Side-chain swaps in a nanobody designed against AcpK

The target was the polyketide biosynthesis acyl-carrier protein AcpK from Gammaproteobacteria.

Target sequence: MNKDDILELIIKHAREVLPSLDDRALAGTDSLRDLGANSMDRSEIVMMTLETLDIDMPLAETIKASNMGELAALLADRKAGTPA

Starting nanobody sequence: DVQLVESGGGLVQPGGSLRLSCAASGFTASKSLMGWFRQAPGKEREFIGAIRWRNGETYYADSEQGRFTISRDNSKNTLYLQMNSLRPEDTAVYYCAKLKFLSSSVNIEDYVDYWGQGTLVTVSS

Predicted structure:
Amino acid sequence: MNKDDILELIIKHAREVLPSLDDRALAGTDSLRDLGANSMDRSEIVMMTLETLDIDMPLAETIKASNMGELAALLADRKAGTPA
Amino acid sequence: DVQLVESGGGLVQPGGSLRLSCAASGFTASKSLMGWFRQAPGKEREFIGAIRWRNGETYYADSEQGRFTISRDNSKNTLYLQMNSLRPEDTAVYYCAKLKFLSSSVNIEDYVDYWGQGTLVTVSS
């Protein structure tokens, strides 16, 4: 999966956890915190994405991504370097 | 095929302890969010808590008062609920479940993928 596919996945999980986002356009430049997600909901969205991608990494390593696009790029790089 | 089988229910005196087990099959444990619910007679089923299998992090309902502990054993693909200081109001059928996700914004019960059959816990003197 490339970065764009991963971004779509992050957005999909964000809308599942936060249904209020259904009527809002979302882009890679959006941050989950600025969209109103509390820390539990943000952690869940990231964990759902890691689980879907079968990526084994600590949640703490994802905090350096400042928006969903940066998170998608980080996970794309991690997925490319990790056996399935 | 996911199958969830609860065990360990029974009669216990107030103040006692009981450990429930949930044997899971047909899924990869490292990808799962697993939880416990209970349904007391005449009441709606209520969420107790959940554990994220990959890292062992637990989440408990706000009404939980620290008497219950959720854990898992990767080697046995088994989920546990340790219940201490039991009270008569803890009498219920206890269910394990595989959850889709957690959210502060949704009714978690509506996002259960699979339910176990339940195990009865009766707390009575």
């Amino acid at each position: 999966m490339n970065k764009d596919d991963i971004l779509e996945l992050i957005i999909k999980h964000a809308r599942e956890v936060l249904p209020s986002l259904d009527d809002r356009a979302l882009a890679g430049t959006d941050s989950l915190r600025d969209l109103g997600a509390n820390s539990m909901d943000r952690s869940e969205i990231v964990m759902m994405t890691l689980e879907t991608l079968d990526i084994d990494m600590p949640l703490a390593e994802t905090i350096k991504a400042s928006n969903m696009g940066e998170l998608a790029a980080l996970l794309a790089d991690r997925k490319a370097g990790t056996p399935a | 095929d996911v199958q969830l089988v609860e065990s360990g229910g029974g009669l216990v005196q107030p103040g006692g302890s009981l450990r429930l087990s949930c044997a899971a099959s047909g899924f990869t444990a490292s990808k799962s969010l697993m939880g416990w619910f209970r349904q007391a007679p005449g009441k709606e089923r209520e969420f107790i808590g959940a554990i994220r299998w990959r890292n062992g992090e637990t989440y408990y309902a706000d009404s939980e008062q620290g008497r219950f502990t959720i854990s898992r054993d990767n080697s046995k693909n088994t989920l546990y609920l340790q219940m201490n200081s039991l009270r008569p109001e803890d009498t219920a059928v206890y269910y394990c479940a595989k959850l889709k996700f957690l959210s502060s914004s949704v009714n978690i019960e509506d996002y259960v993928d699979y339910w176990g059959q339940g195990t009865l816990v009766t707390v009575s003197s």

All structures and outcomes described here were predicted by computation, and none was measured in an experiment.

Step 1 combined p.Arg52Ile in CDR2 with p.Phe101Lys and p.Leu102His in CDR3. Binder Arg52 had formed a salt bridge with target Glu44 and lain against Met47. Phe101 had touched target Glu16, Val17, Glu44 and Met48, and Leu102 had met target Glu44 through packing and a backbone hydrogen bond. The variant ranked far worse than the starting design, which remained the running best. No reliable pose emerged; losing both a charge pair and an aromatic contact may have been responsible.

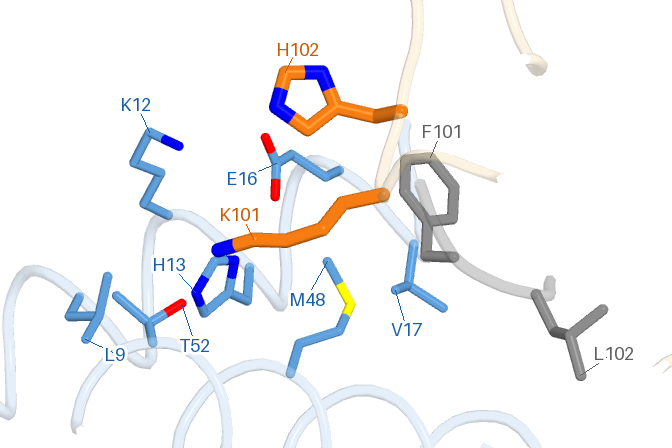
Swaps p.Phe101Lys and p.Leu102His overlaid on the earlier pose, with old side chains gray, new ones orange and target residues, including Glu16, Val17 and Met48, blue. Each close-up shows one of several predicted models, with close polar atoms joined by dashes; the text follows the consensus of the predictions, so the two can differ.

Step 2 made the single CDR3 swap p.Ser103Leu. The serine had rested on target Val17 and hydrogen-bonded to its backbone. The calculation disfavored the change and left the binding geometry uncertain. Leucine has no hydroxyl to make that bond, and it may also have been too bulky.

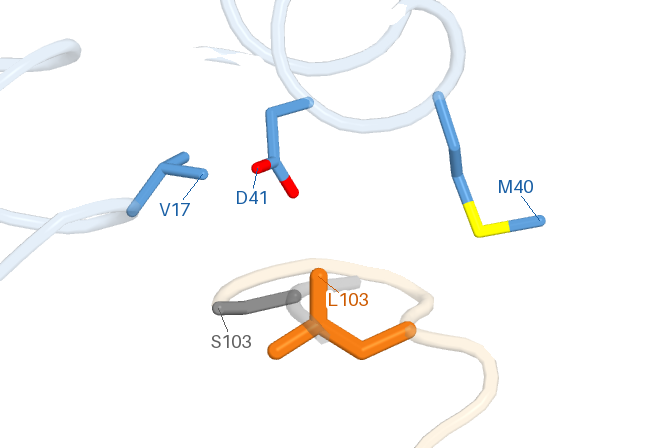
Swap p.Ser103Leu with target Val17, Met40 and Asp41.

In step 3, p.Ser103Leu was joined by p.Arg54Ser and p.Leu102Tyr, the latter beside target Glu44. Binder Arg54, in CDR2, had touched target Met47, hydrogen-bonded to the Ile55 backbone and formed a salt bridge with Asp56. This design ranked far lower than the running best and could not be placed with confidence. Removing the arginine plausibly added to the cost of replacing Ser103.

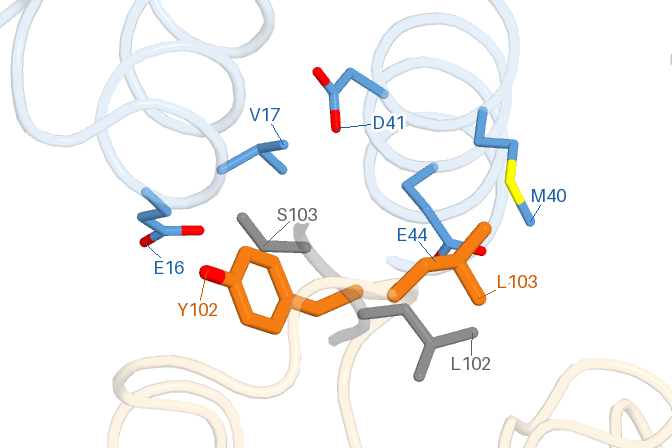
Swaps p.Leu102Tyr and p.Ser103Leu near target Val17, Met40, Asp41 and Glu44.

Step 4 introduced p.Lys31Val, p.Arg52Tyr and p.Leu102Arg. Lys31, in CDR1, had only grazed target Glu51 and Asp54, whereas Arg52 and Leu102 had both engaged target Glu44. The combination was predicted to impair binding. Its contacts were uncertain, but an arginine at position 102 apparently did not make up for what was removed.

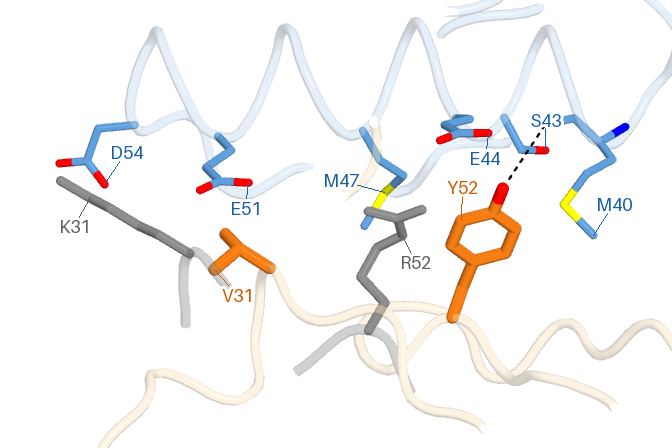
Swaps p.Arg52Tyr and p.Lys31Val near target Glu44, Met47, Glu51 and Asp54.

Step 5 tested p.Ser32Asn at a CDR1 position with no persistent target contact. The ranking was essentially unchanged, and the swap was not kept. Asparagine found no steady partner either, suggesting that this position lay outside the interface.

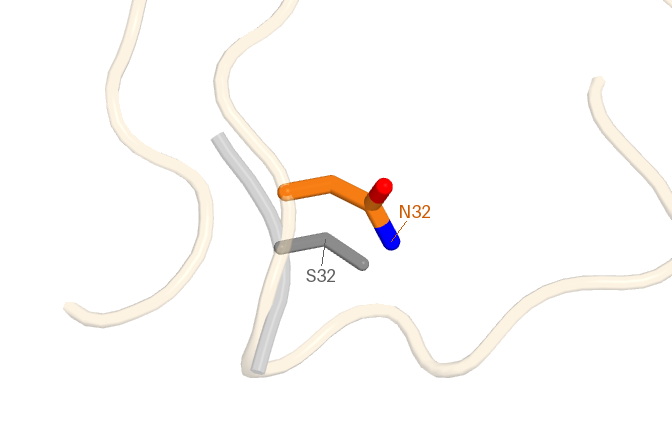
Swap p.Ser32Asn, with no target residue close enough to be drawn.

In step 6, p.Arg52Gln alone replaced the arginine that had paired with target Glu44 and leaned on Met47. It was strongly disfavored by the calculation, and no dependable complex was obtained. Glutamine is neutral and shorter, so it probably supplied neither the salt bridge nor enough packing surface to compensate.

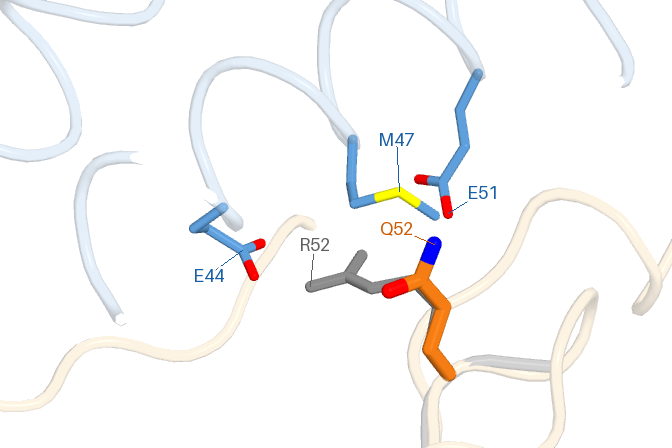
Swap p.Arg52Gln overlaid on the earlier pose, with target Glu44, Met47 and Glu51.

Step 7 brought together p.Arg52Met, p.Arg54Asn and p.Phe101Lys. The arginines had paired with target Glu44 and Asp56, and the phenylalanine had covered the target patch around Val17 and Met48. The result ranked far worse, with no trustworthy pose. Removing both salt bridges while bringing a charge to a partly nonpolar patch was a likely cause.

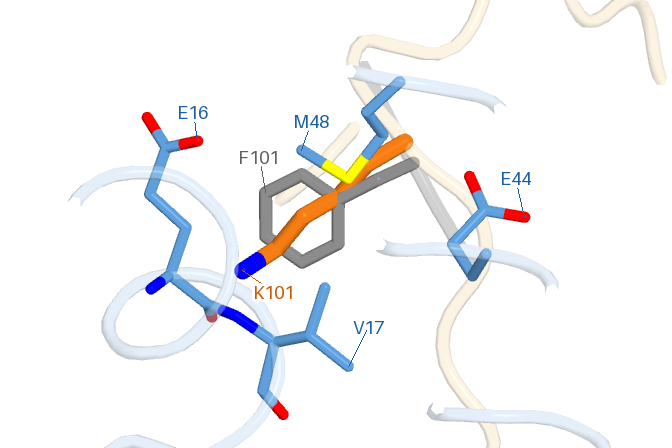
Swap p.Phe101Lys overlaid on the earlier pose, with target Glu16, Val17, Glu44 and Met48.

Step 8 comprised p.Arg54His, p.Phe101Leu and p.Leu102Gln, at residues whose target partners had included Asp56, Met48 and Glu44, respectively. Binding was predicted to be greatly impaired, and new contacts could not be assigned. Histidine lacks arginine's reach and dependable charge, and leucine lacks a flat ring, but any of the three swaps could have contributed.

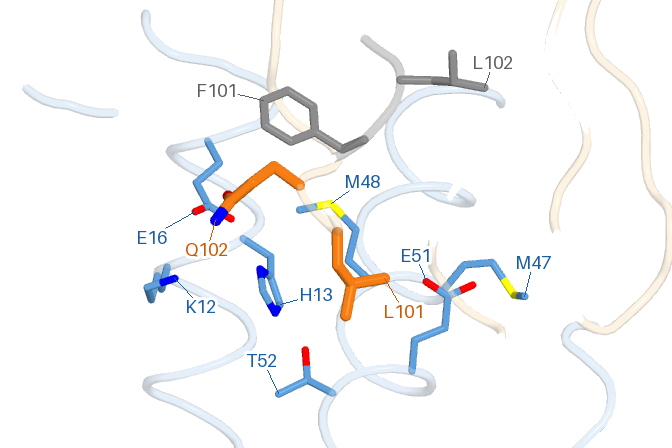
Swaps p.Phe101Leu and p.Leu102Gln overlaid on the earlier pose, near target Glu16, Met47, Met48 and Glu51.

Step 9 applied p.Leu33Gly, p.Arg54Asn and p.Ser103Gly. Leu33, in CDR1, had brushed target Glu44, while Arg54 and Ser103 had hydrogen-bonded to the target backbone at Ile55 and Val17. The variant ranked far lower, and its placement was unresolved. Besides the loss of side-chain contacts, the glycines may have loosened their loops.

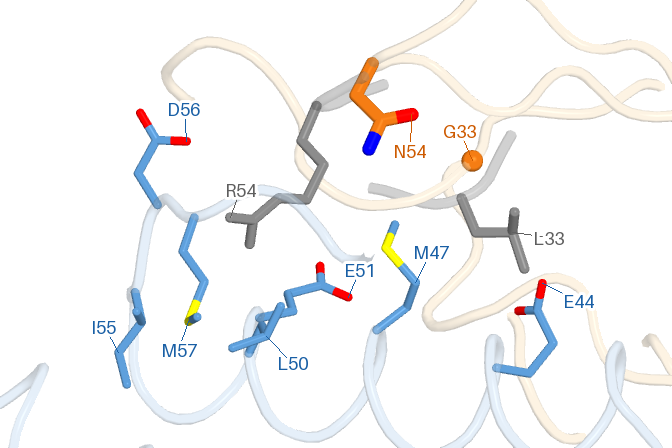
Swaps p.Arg54Asn and p.Leu33Gly near target Glu44, Met47, Ile55 and Asp56.

Step 10 isolated p.Leu102His, where leucine had lain against target Glu44 and bonded to it through the main chain. This swap ranked worse and yielded no convincing pose. Because histidine retains the same backbone, the penalty probably came from the side chain, whose small polar ring may have packed less well.

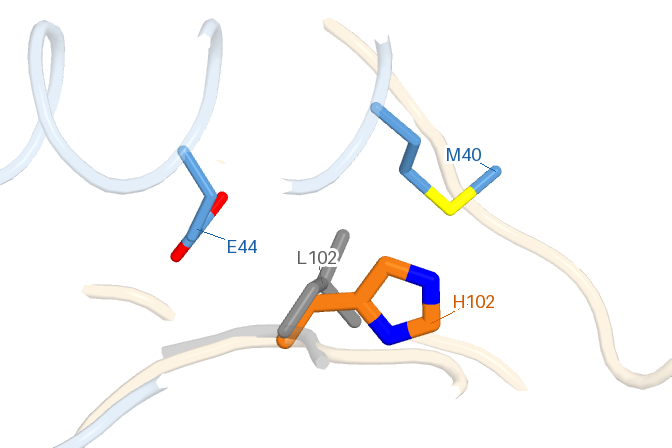
Swap p.Leu102His with target Met40 and Glu44.

In step 11, the swaps were p.Ser32His, p.Phe101Asn and p.Ser104Arg. Ser32 had lacked a steady partner, Phe101 had sat against target Val17 and Met48, and Ser104 in CDR3 had hydrogen-bonded to target Asn38 and Asp41. The set was disfavored by the calculation. With the geometry uncertain, lost aromatic packing and a poor fit of arginine in the serine's place were both possible explanations.

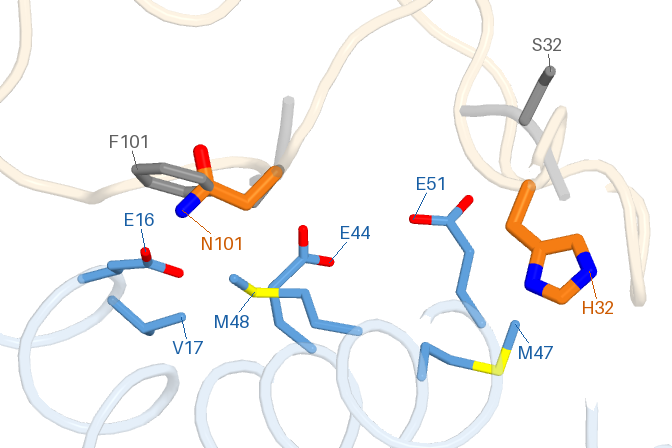
Swaps p.Phe101Asn and p.Ser32His near target Glu16, Val17, Glu44 and Met48.

Step 12 combined p.Lys31Asn, p.Leu102Tyr and p.Val106Phe. Lys31 had been marginal to the interface, Leu102 had contacted target Glu44, and Val106 in CDR3 had rested on target Pro19. The design ranked far worse and had no well-defined pose. Phenylalanine might have been too large beside the proline, although that swap was not tested alone.

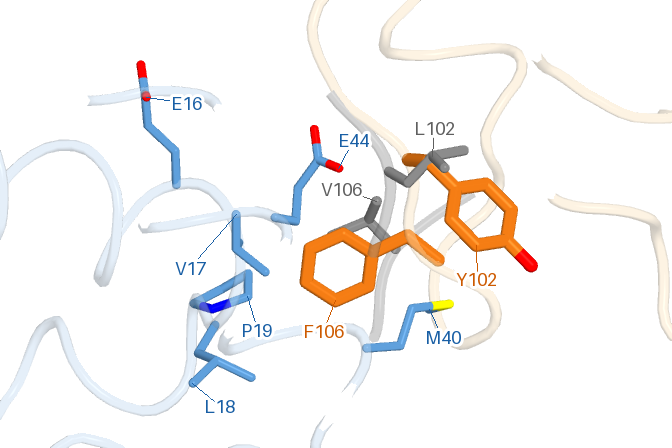
Swaps p.Val106Phe and p.Leu102Tyr overlaid on the earlier pose, near target Val17, Pro19, Met40 and Glu44.

Step 13, p.Phe101Tyr, added a hydroxyl to the ring that had touched target Glu16, Val17, Glu44 and Met48. It was predicted to impair binding, so the starting design was still the running best. No reliable contacts were available, but the site may have offered the hydroxyl neither room nor a suitable partner.

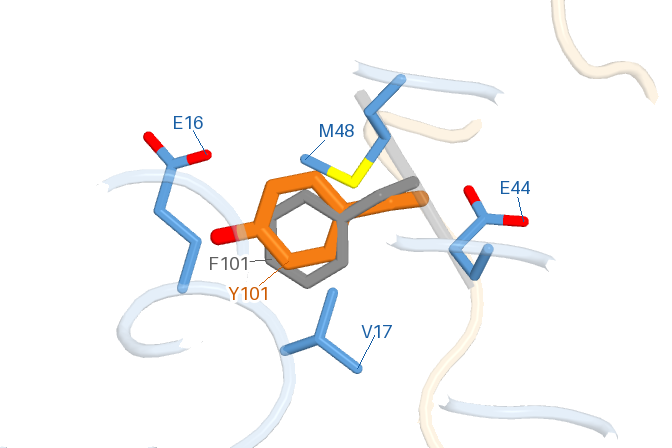
Swap p.Phe101Tyr with target Glu16, Val17, Glu44 and Met48.

Step 14 made the swap p.Arg52Trp, replacing the residue that had bridged to target Glu44 and touched Met47. The variant ranked better and became the running best. Trp52 lay across target Ser43, Glu44 and Met47 and hydrogen-bonded to Glu44. Binder Arg54 left target Met47 and gained packing and a salt bridge with target Asp54, binder Asn55 settled against Met47, and binder Phe101 lost contact with target Glu16 and Val17. A charge at position 52 was therefore dispensable. The indole's broad face and NH donor together probably compensated in a way that glutamine could not.

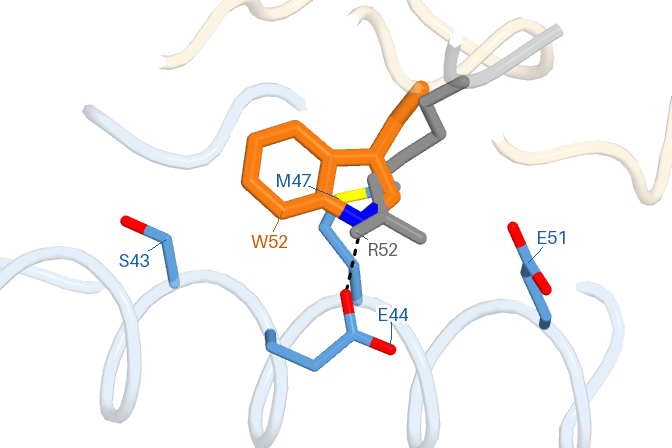
Swap p.Arg52Trp with target Ser43, Glu44, Met47 and Glu51.

Step 15 applied the reversion p.Trp52Arg, along with p.Asn55Met and p.Leu102Tyr, to that design. Trp52 had made the contacts just described, Asn55 in CDR2 had touched target Met47 and hydrogen-bonded to the Met57 backbone, and Leu102 had lain against target Met40 and Glu44. The calculation favored the combination, and all three swaps were carried forward.

The restored Arg52 formed salt bridges with target Glu44 and Glu51 and, like Met55, rested on target Met47. Tyr102 kept the leucine's packing partners and made a backbone hydrogen bond to target Glu44. Binder Tyr59 gained packing and a hydrogen bond with that glutamate. Binder Glu57 exchanged a bond to the target Leu59 backbone for contact with Met47, and binder Ile108 lost target Met40. Since only Met55 and Tyr102 now differed from the start, the pair appeared beneficial, perhaps through added nonpolar surface, though neither could be credited alone. Tyr102 had also featured in steps 3 and 12, so its companions may have caused those declines.

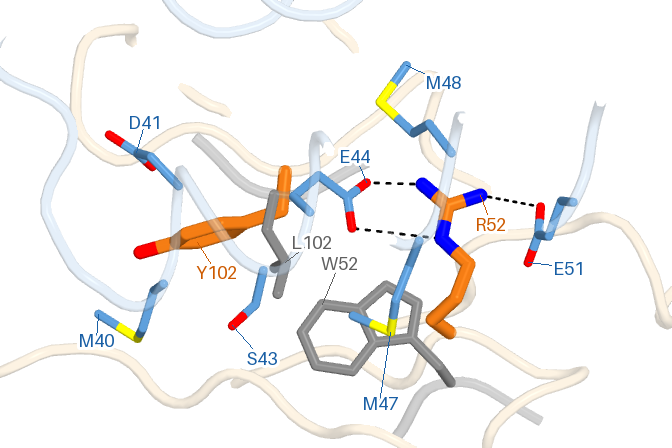
Swaps p.Trp52Arg and p.Leu102Tyr near target Met40, Glu44, Met47 and Glu51.

Step 16 introduced p.Glu57Phe in CDR2, where the glutamate had touched target Met47. This design ranked far higher and became the running best. Phe57 nestled against target Met40, Ser43, Met47 and Leu59, while binder Tyr59 lost its contact with Met47. The ring probably suited this largely hydrophobic patch better than a carboxylate, and removing a negative charge near an acidic surface may also have helped.

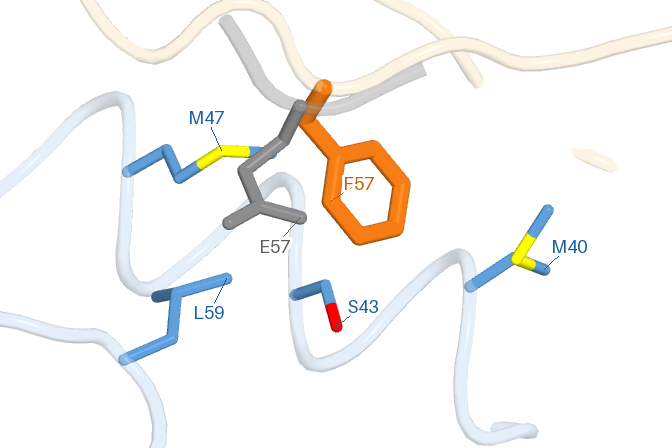
Swap p.Glu57Phe with target Met40, Ser43, Met47 and Leu59.

The best design overall came from step 16. It carried p.Asn55Met, p.Glu57Phe and p.Leu102Tyr, ranked far better than the start and had a confidently predicted interface.

Final nanobody sequence: DVQLVESGGGLVQPGGSLRLSCAASGFTASKSLMGWFRQAPGKEREFIGAIRWRMGFTYYADSEQGRFTISRDNSKNTLYLQMNSLRPEDTAVYYCAKLKFYSSSVNIEDYVDYWGQGTLVTVSS

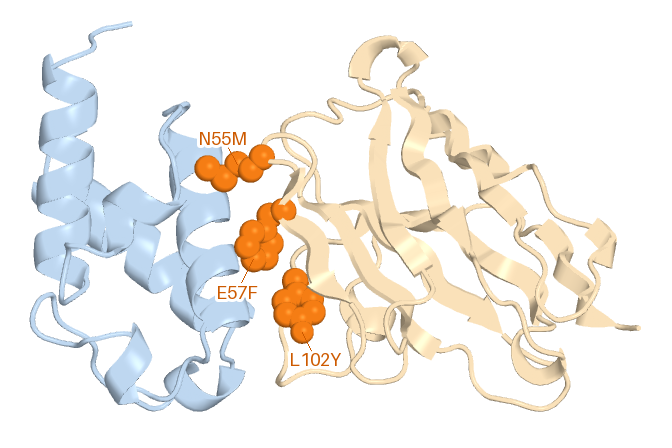
The whole final complex, with the target pale blue, the binder pale orange and side chains that differ from the start as orange spheres.

Taken together, the predictions favored a binder that covered the target's methionine-rich helical surface while pairing with the acidic residues in and around it. In CDR2, this meant nonpolar side chains, most clearly Phe57 and possibly Met55, on the patch formed by target Met40, Met47 and Leu59. Arg52 paired with target Glu44 and Glu51, Arg54 paired with target Asp54 and Asp56, and Tyr59 hydrogen-bonded to target Glu44. Tryptophan was also favored at position 52 in the starting background.

In CDR3, the favored arrangement placed Phe101 on target Glu16, Val17 and Met48, Tyr102 against target Glu44, and Val106 on target Pro19. Small hydroxyl side chains supplied hydrogen bonds, from Ser103 to the target Val17 backbone and from Ser104 to target Asn38 and Asp41. Single swaps argued against glutamine at binder position 52, tyrosine at 101, histidine at 102 and leucine at 103. Replacements of Arg54, Ser104 and Val106 were tested only alongside other swaps, so the predicted case for keeping them was less direct.